User: Here is the target, a C2 domain-containing protein from Protostomia: MAVFLVVPAHLCMICFQNHHFTVHDNKLGDICFSLRYVPTAGKLTVVILEAKNLKKMDVGGLSDPYVKIALMQNGKRLKKKKTSIKKCTLNPYYNESFTFEVPFEQIQKVNLVVTVVDYDRIGTSEPIGKVVLGYNASGTELRHWSDMLASPRRPIAQWHTLKDPEDEKKD

And here is the starting nanobody: QVQLQESGGGLVQAGGSLRLSCVASGRVSSRRMSVWFRQAPGKERKFVAAIVGEDTDLAESVKGRFTISRDNAKNTVHLQMNSLKPEDTAVYYCHSLDLDTFKHYWGKGTQVTVSS

Computed backbone of the complex, before any changes:
């Protein structure tokens, strides 16, 4: 239902004059997770906490989101892990922990790709949005990666705005 | 641009001590992680110790014997190595990671040899 498209008449006129209602504003949702890295053990721990305001993907109004966590290097996937599937929600709560073995020599060369996927048991599951962390990231993604490394052994939680998952369609 | 220069390596008898130093020059970031690695002949390079801010981390194999510290006034990181064992024999490399740009820098290494 497009309840959030209802605006006061004067604000509606401003939106029509400057932009269409479907502005390029990111409406894919947000995700919160923590990162912890222990350099001595080469242990990266990701806790997927929750997501909110996920974009509705399904005909019939149901979304069954799960989160895929992929460790990438030089365009190749080294490891992938997944959360449980949460049924019929755009605001899933997970609190699920995942551990990757990443020696310190590698942590400076990898990306962590976190993708929210709408599970479809009949057809092809569709990605809703993603965030990419690592040495070559920007914005909150780079800050989160940097803060993880600057605070060894301490979990650092951060909210991220989901971005276009274009290259994730082929999971 | 950062240059790293190690010093303090050499030959020592088992049970002895050495103190390695790594001096950073150039555009040295205040938000950096400094790391010691070592590489024994024919082996892969291994993490030894790291320091970032006031936090330190040491590999299990050297805990209780090695200490990492830094002197911010001199842009120098030290690795104090006590109770040395022959298995500590390696080339020790200083490494610096700039946490704002994610550029990393390596020293050329210094040889540590521990005789029995």
């Amino acid at each position: 239902m497009a309840v959030f498209l209802v605006v006061p008449a004067h604000l509606c006129m401003i939106c029509f004059q400057n932009h269409h209602f479907t502005v390029h504003d990111n409406k894919l949702g947000d995700i919160c997770f923590s990162l912890r890295y222990v350099p001595t053990a080469g242990k990266l721990t990701v806790v997927i906490l929750e997501a909110k305001n996920l974009k509705k993907m399904d005909v019939g109004g149901l979304s069954d989101p799960y989160v895929k966590i992929a460790l990438m290097q030089n365009g190749k996937r080294l490891k992938k892990k997944k959360t449980s599937i949460k049924k019929c929600t755009l605001n899933p709560y997970y609190n699920e922990s995942f551990t990757f073995e990443v020696p310190f020599e590698q942590i400076q060369k990898v990306n962590l790709v976190v993708t929210v996927v709408d599970y479809d048991r009949i057809g092809t599951s569709e990605p809703i949005g993603k965030v990419v962390l690592g040495y070559n990231a920007s914005g909150t993604e780079l800050r989160h990666w940097s803060d993880m490394l600057a605070s060894p052994r301490r979990p650092i939680a951060q909210w991220h705005t989901l971005k276009d998952p274009e290259d994730e369609k082929k999971d | 641009q950062v240059q790293l220069q190690e010093s303090g390596g050499g030959l020592v008898q088992a049970g002895g001590s050495l103190r390695l130093s790594c001096v950073a020059s150039g555009r040295v970031s205040s938000r950096r992680m400094s790391v010691w690695f070592r590489q024994a002949p024919g082996k892969e390079r291994k993490f030894v110790a790291a320091i970032v801010g006031e936090d330190t981390d040491l590999a299990e194999s050297v805990k209780g014997r090695f200490t990492i510290s830094r002197d911010n006034a001199k842009n120098t990181v030290h690795l104090q190595m006590n109770s040395l064992k022959p298995e500590d024999t390696a080339v020790y490399y200083c490494h610096s990671l700039d946490l704002d740009t994610f550029k990393h820098y390596w020293g050329k290494g210094t040889q540590v040899t521990v005789s029995s």

Where do they meet?

Model: Every structure and outcome here comes from computation, not experiment. Numbering is sequential along each chain rather than by an antibody scheme.

The site is largely helical. Binder Met33, Val35, Phe37, Phe47 and His95 gather around target Phe104, while CDR3 covers the target helix from Leu142 to Ala150. Binder Arg31, Asp55 and Asp57 form salt bridges with target Asp147, Arg154 and Arg153, respectively. Each step is compared with the incumbent, the best design so far.

User: What does Val28Ile do in CDR1?

Model: Val28 has no lasting contact with the target. Computed binding is essentially unchanged, so the starting design stays. Isoleucine makes no steady contact either, which probably explains why the extra carbon matters little.

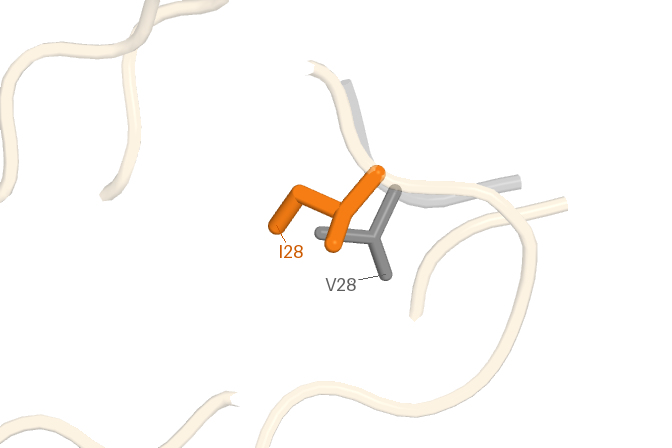
Val28Ile, with the old side chain gray and the new one orange; target residues, blue in close-ups, are too distant to appear. The close-ups each come from a single predicted structure, whose polar contacts are dashed; the text goes by what most predictions agree on, which may be fewer bonds.

User: What about Lys103Ala in CDR3?

Model: Lys103 also lacks a steady partner on the target. The swap gives a better predicted binder and is carried forward. Alanine adds no contact, so the interface offers no direct explanation.

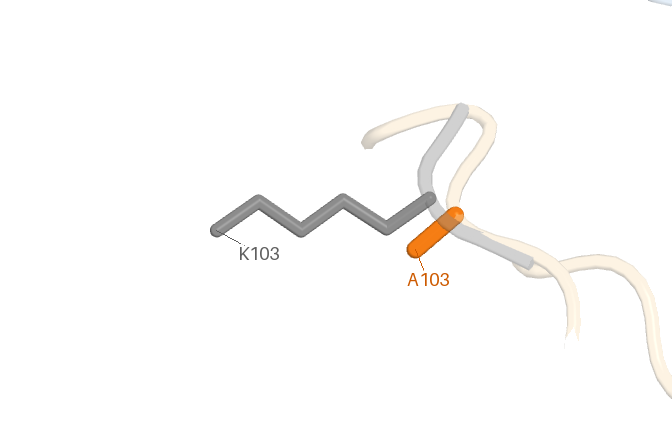
Lys103Ala, with no target residue near enough to draw.

User: How does Leu97Ile fare?

Model: Leu97, in CDR3, rests against target Phe104 and Gln108. Computed binding goes down sharply, and leucine stays. The variant cannot be placed reliably on the target. Both side chains are equally large and hydrophobic, so branching nearer the backbone may spoil the fit.

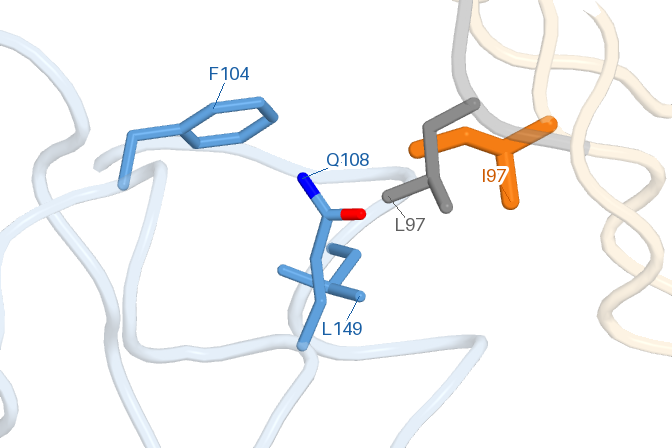
Leu97Ile beside target Phe104, Gln108 and Leu149.

User: And Leu99Phe?

Model: This CDR3 leucine lies against target Leu149 and Ala150, and its backbone hydrogen-bonds to Ser146. The variant badly underperforms in silico and is dropped. No trustworthy binding geometry emerges, perhaps because the ring is too bulky to sit so close to the helix.

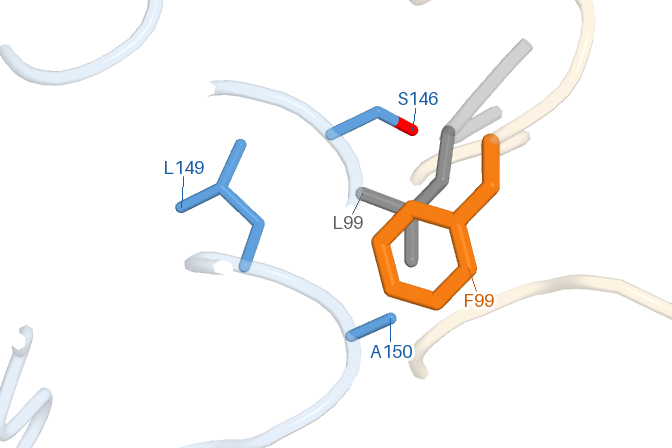
Leu99Phe with target Ser146, Leu149 and Ala150.

User: What happens with Leu58His?

Model: Leu58, in CDR2, only grazes target Thr40 and Arg153. The result is a poorer predicted binder, so the incumbent holds. Histidine brushes Thr40 alone. Elsewhere, binder Met33 gains contact with target Leu149, while binder His95 loses a hydrogen bond to target Gln108. A polar ring here may shift the interface indirectly.

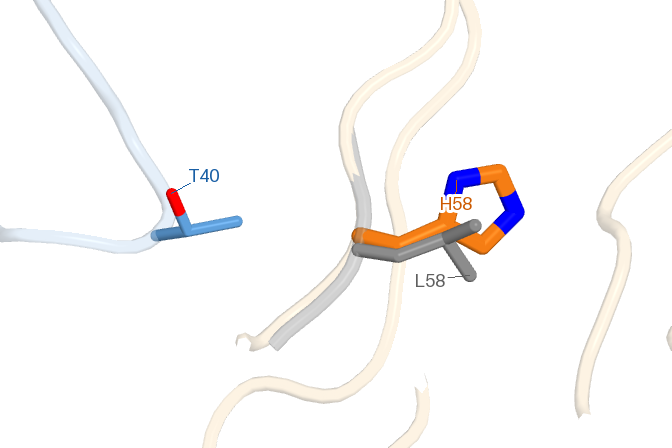
Leu58His near target Thr40.

User: What does Phe102Pro do?

Model: Phe102, in CDR3, nestles among target Tyr135, Leu142, Trp145, Ser146 and Leu149. Computed binding goes down, and the swap is discarded. Proline reaches only Tyr135, and the hydrogen bond from binder His95 to target Gln108 disappears. It likely leaves much of this hydrophobic patch uncovered.

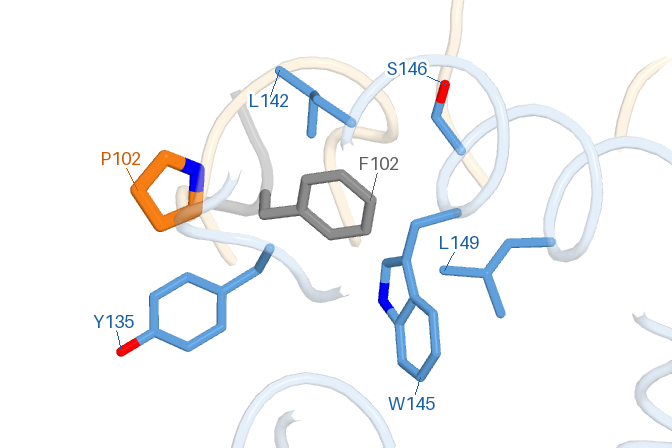
Phe102Pro among target Tyr135, Leu142, Trp145, Ser146 and Leu149.

User: How about Val52Tyr in CDR2?

Model: Val52 sits against target Ala150 and Pro152. Tyrosine makes a far poorer predicted binder, so valine remains. The complex has no dependable arrangement, suggesting that this spot lacks room for a large aromatic group.

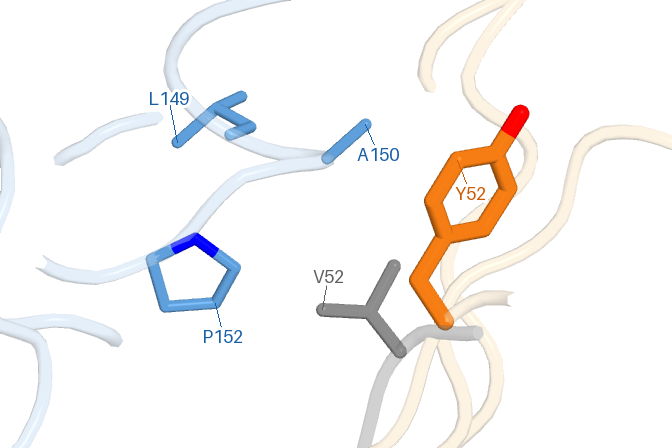
Val52Tyr beside target Leu149, Ala150 and Pro152.

User: And Phe102His?

Model: The incumbent's phenylalanine spans the target patch from Tyr135 to Trp145 and Leu149. With histidine, computed binding goes down steeply, and the swap is rejected. Its contacts are uncertain because the binder has no convincing placement. Together with proline, this suggests a need for a broad nonpolar surface, with a polar ring suiting the patch even less than a small nonpolar one.

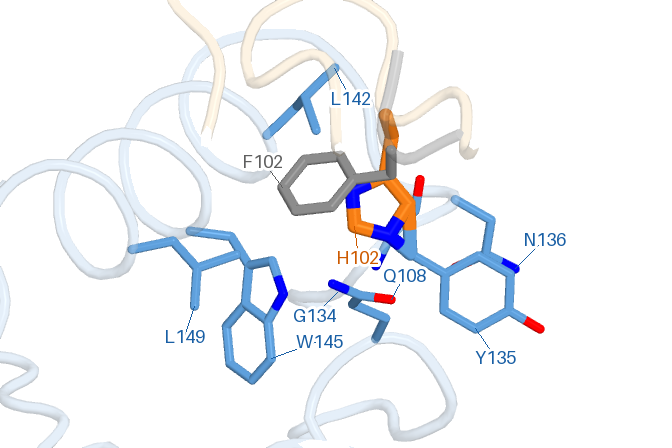
Phe102His with target residues including Tyr135, Leu142, Trp145 and Leu149.

User: What comes of Asp55Trp?

Model: Asp55, in CDR2, touches target Pro152 and forms a salt bridge with Arg154. This step underperforms in silico, leaving the incumbent in place. The model cannot settle on a bound position. Lost charge pairing, added bulk or both could be responsible.

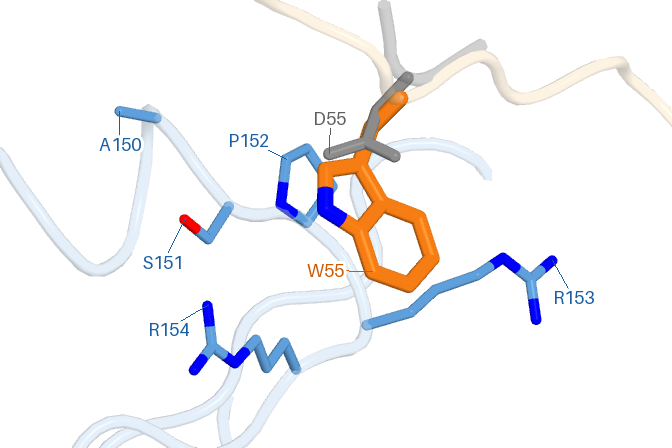
Asp55Trp alongside target Ala150 through Arg154.

User: What about Leu58Ile?

Model: Leu58 makes only glancing contact with target Thr40 and Arg153. Computed binding goes up sharply, and the swap joins Lys103Ala in the incumbent. Isoleucine merely skims Thr40, so contacts do not explain the gain. Given the histidine result, a nonpolar side chain branched near the backbone may best support the binder's own local structure.

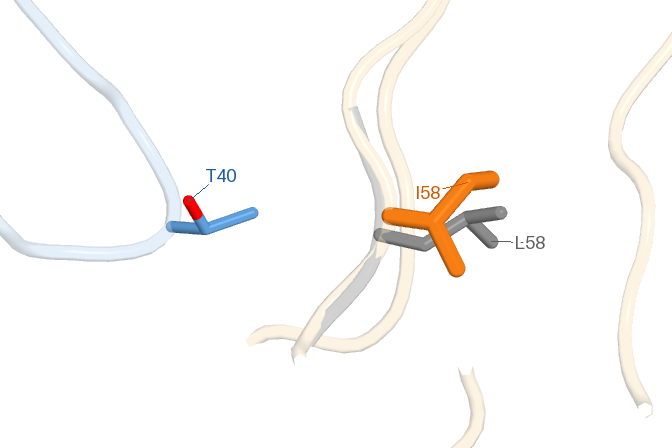
Leu58Ile near target Thr40.

User: How does Arg31Gln fare in CDR1?

Model: Arg31 hydrogen-bonds to target Ser146 and pairs with the charge of Asp147. The variant is a much poorer predicted binder and is set aside. No reliable complex is modelled. Glutamine is shorter and neutral, so losing the salt bridge is a plausible cause.

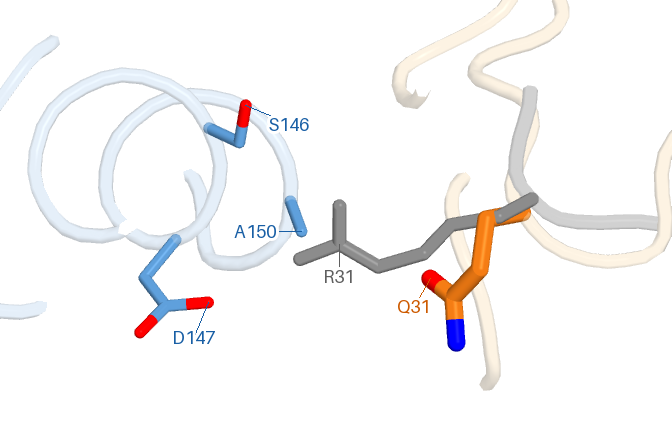
Arg31Gln with target Ser146, Asp147 and Ala150.

User: What does Leu97Ile do now that Ile58 is present?

Model: In this incumbent, Leu97 leans on target Gln108. The swap again underperforms heavily in silico and is not kept. Placement is once more uncertain, strengthening the inference that leucine's shape matters.

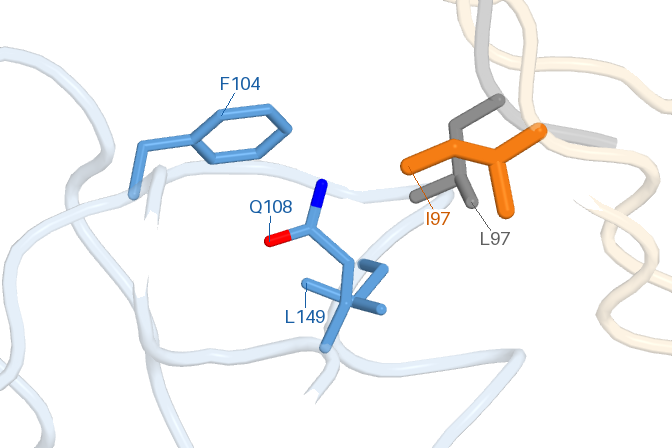
Leu97Ile with target Phe104, Gln108 and Leu149.

User: And Asp57Ser in CDR2?

Model: Asp57 lies against target Pro39 and Thr40, hydrogen-bonds to Thr40's backbone and side chain, and forms a salt bridge with Arg153. Computed binding goes down a long way, so aspartate stays. The prediction gives no clear docking. Serine is probably too short to maintain that network, and it lacks the charge.

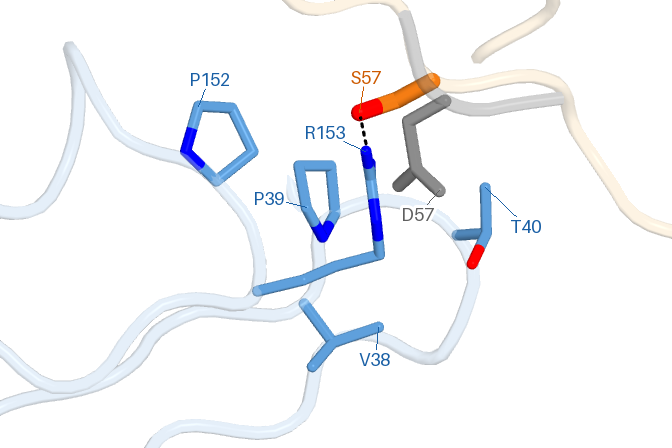
Asp57Ser with target residues including Pro39, Thr40 and Arg153.

User: What happens with His104Ser?

Model: The binder's His104, in CDR3, just reaches target Gln108. The variant outperforms the incumbent in silico and replaces it. Serine has the same faint contact, while binder Met33 gains packing against target Pro39. A smaller residue may let the interface settle differently, though that link is tentative.

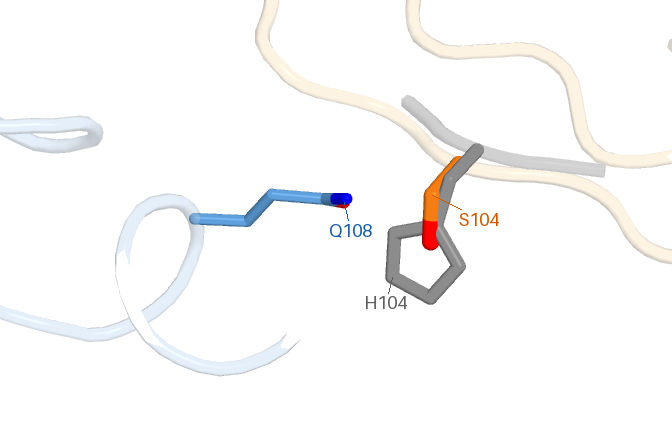
Binder His104Ser near target Gln108.

User: What about Asp57Asn?

Model: Here Asp57 contacts target Pro39, Thr40 and Arg153, with a salt bridge to the arginine. Asparagine yields a far poorer predicted binder and is not adopted. The nanobody docks differently, with Asn57 hydrogen-bonding to the backbone of target Gln108. Asparagine roughly preserves size but, like serine, is neutral, so the negative charge appears to be what matters.

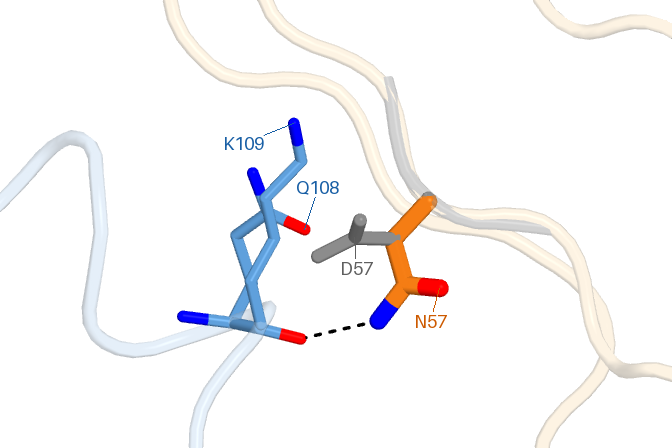
Asp57Asn near target Gln108 and Lys109, with the old binder laid onto the new pose.

User: Which design is best overall?

Model: The one carrying Leu58Ile + Lys103Ala + His104Ser. It is a far better predicted binder than the start, with a confidently modelled interface.

Its sequence is: QVQLQESGGGLVQAGGSLRLSCVASGRVSSRRMSVWFRQAPGKERKFVAAIVGEDTDIAESVKGRFTISRDNAKNTVHLQMNSLKPEDTAVYYCHSLDLDTFASYWGKGTQVTVSS

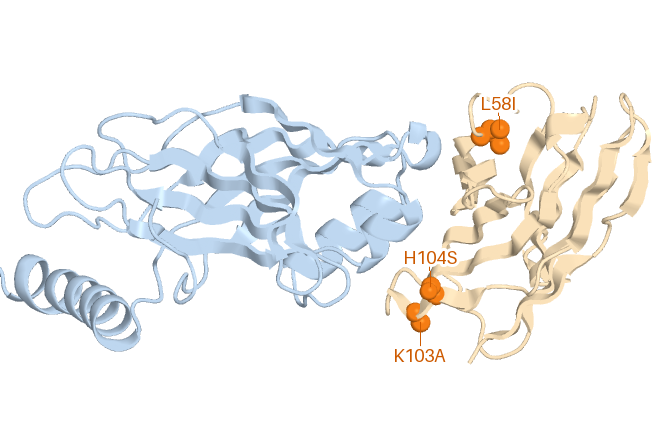
The whole final complex, with the target pale blue, the binder pale orange and side chains that differ from the start as orange spheres.

User: What does this target want from a binder?

Model: The predictions favor closely fitted hydrophobic side chains flanked by complementary charges. Binder Met33, Val35, Phe37, Phe47 and His95 surround target Phe104, while binder Arg45 and Trp106 engage target Glu105, though no swap tests these positions.

On the binder, they favor a large nonpolar ring at 102 for the patch around target Trp145, leucines at 97 and 99, and a compact valine at 52. They also favor positive Arg31 opposite target Asp147, and negative Asp55 and Asp57 opposite target Arg154 and Arg153.

The computed gains come from positions with little or no target contact: isoleucine at 58, alanine at 103 and serine at 104. The predictions argue against neutralizing the tested salt bridges, putting bulky rings at 52, 55 or 99, moving the branch at 97, using histidine at 58, or trading Phe102 for proline or histidine.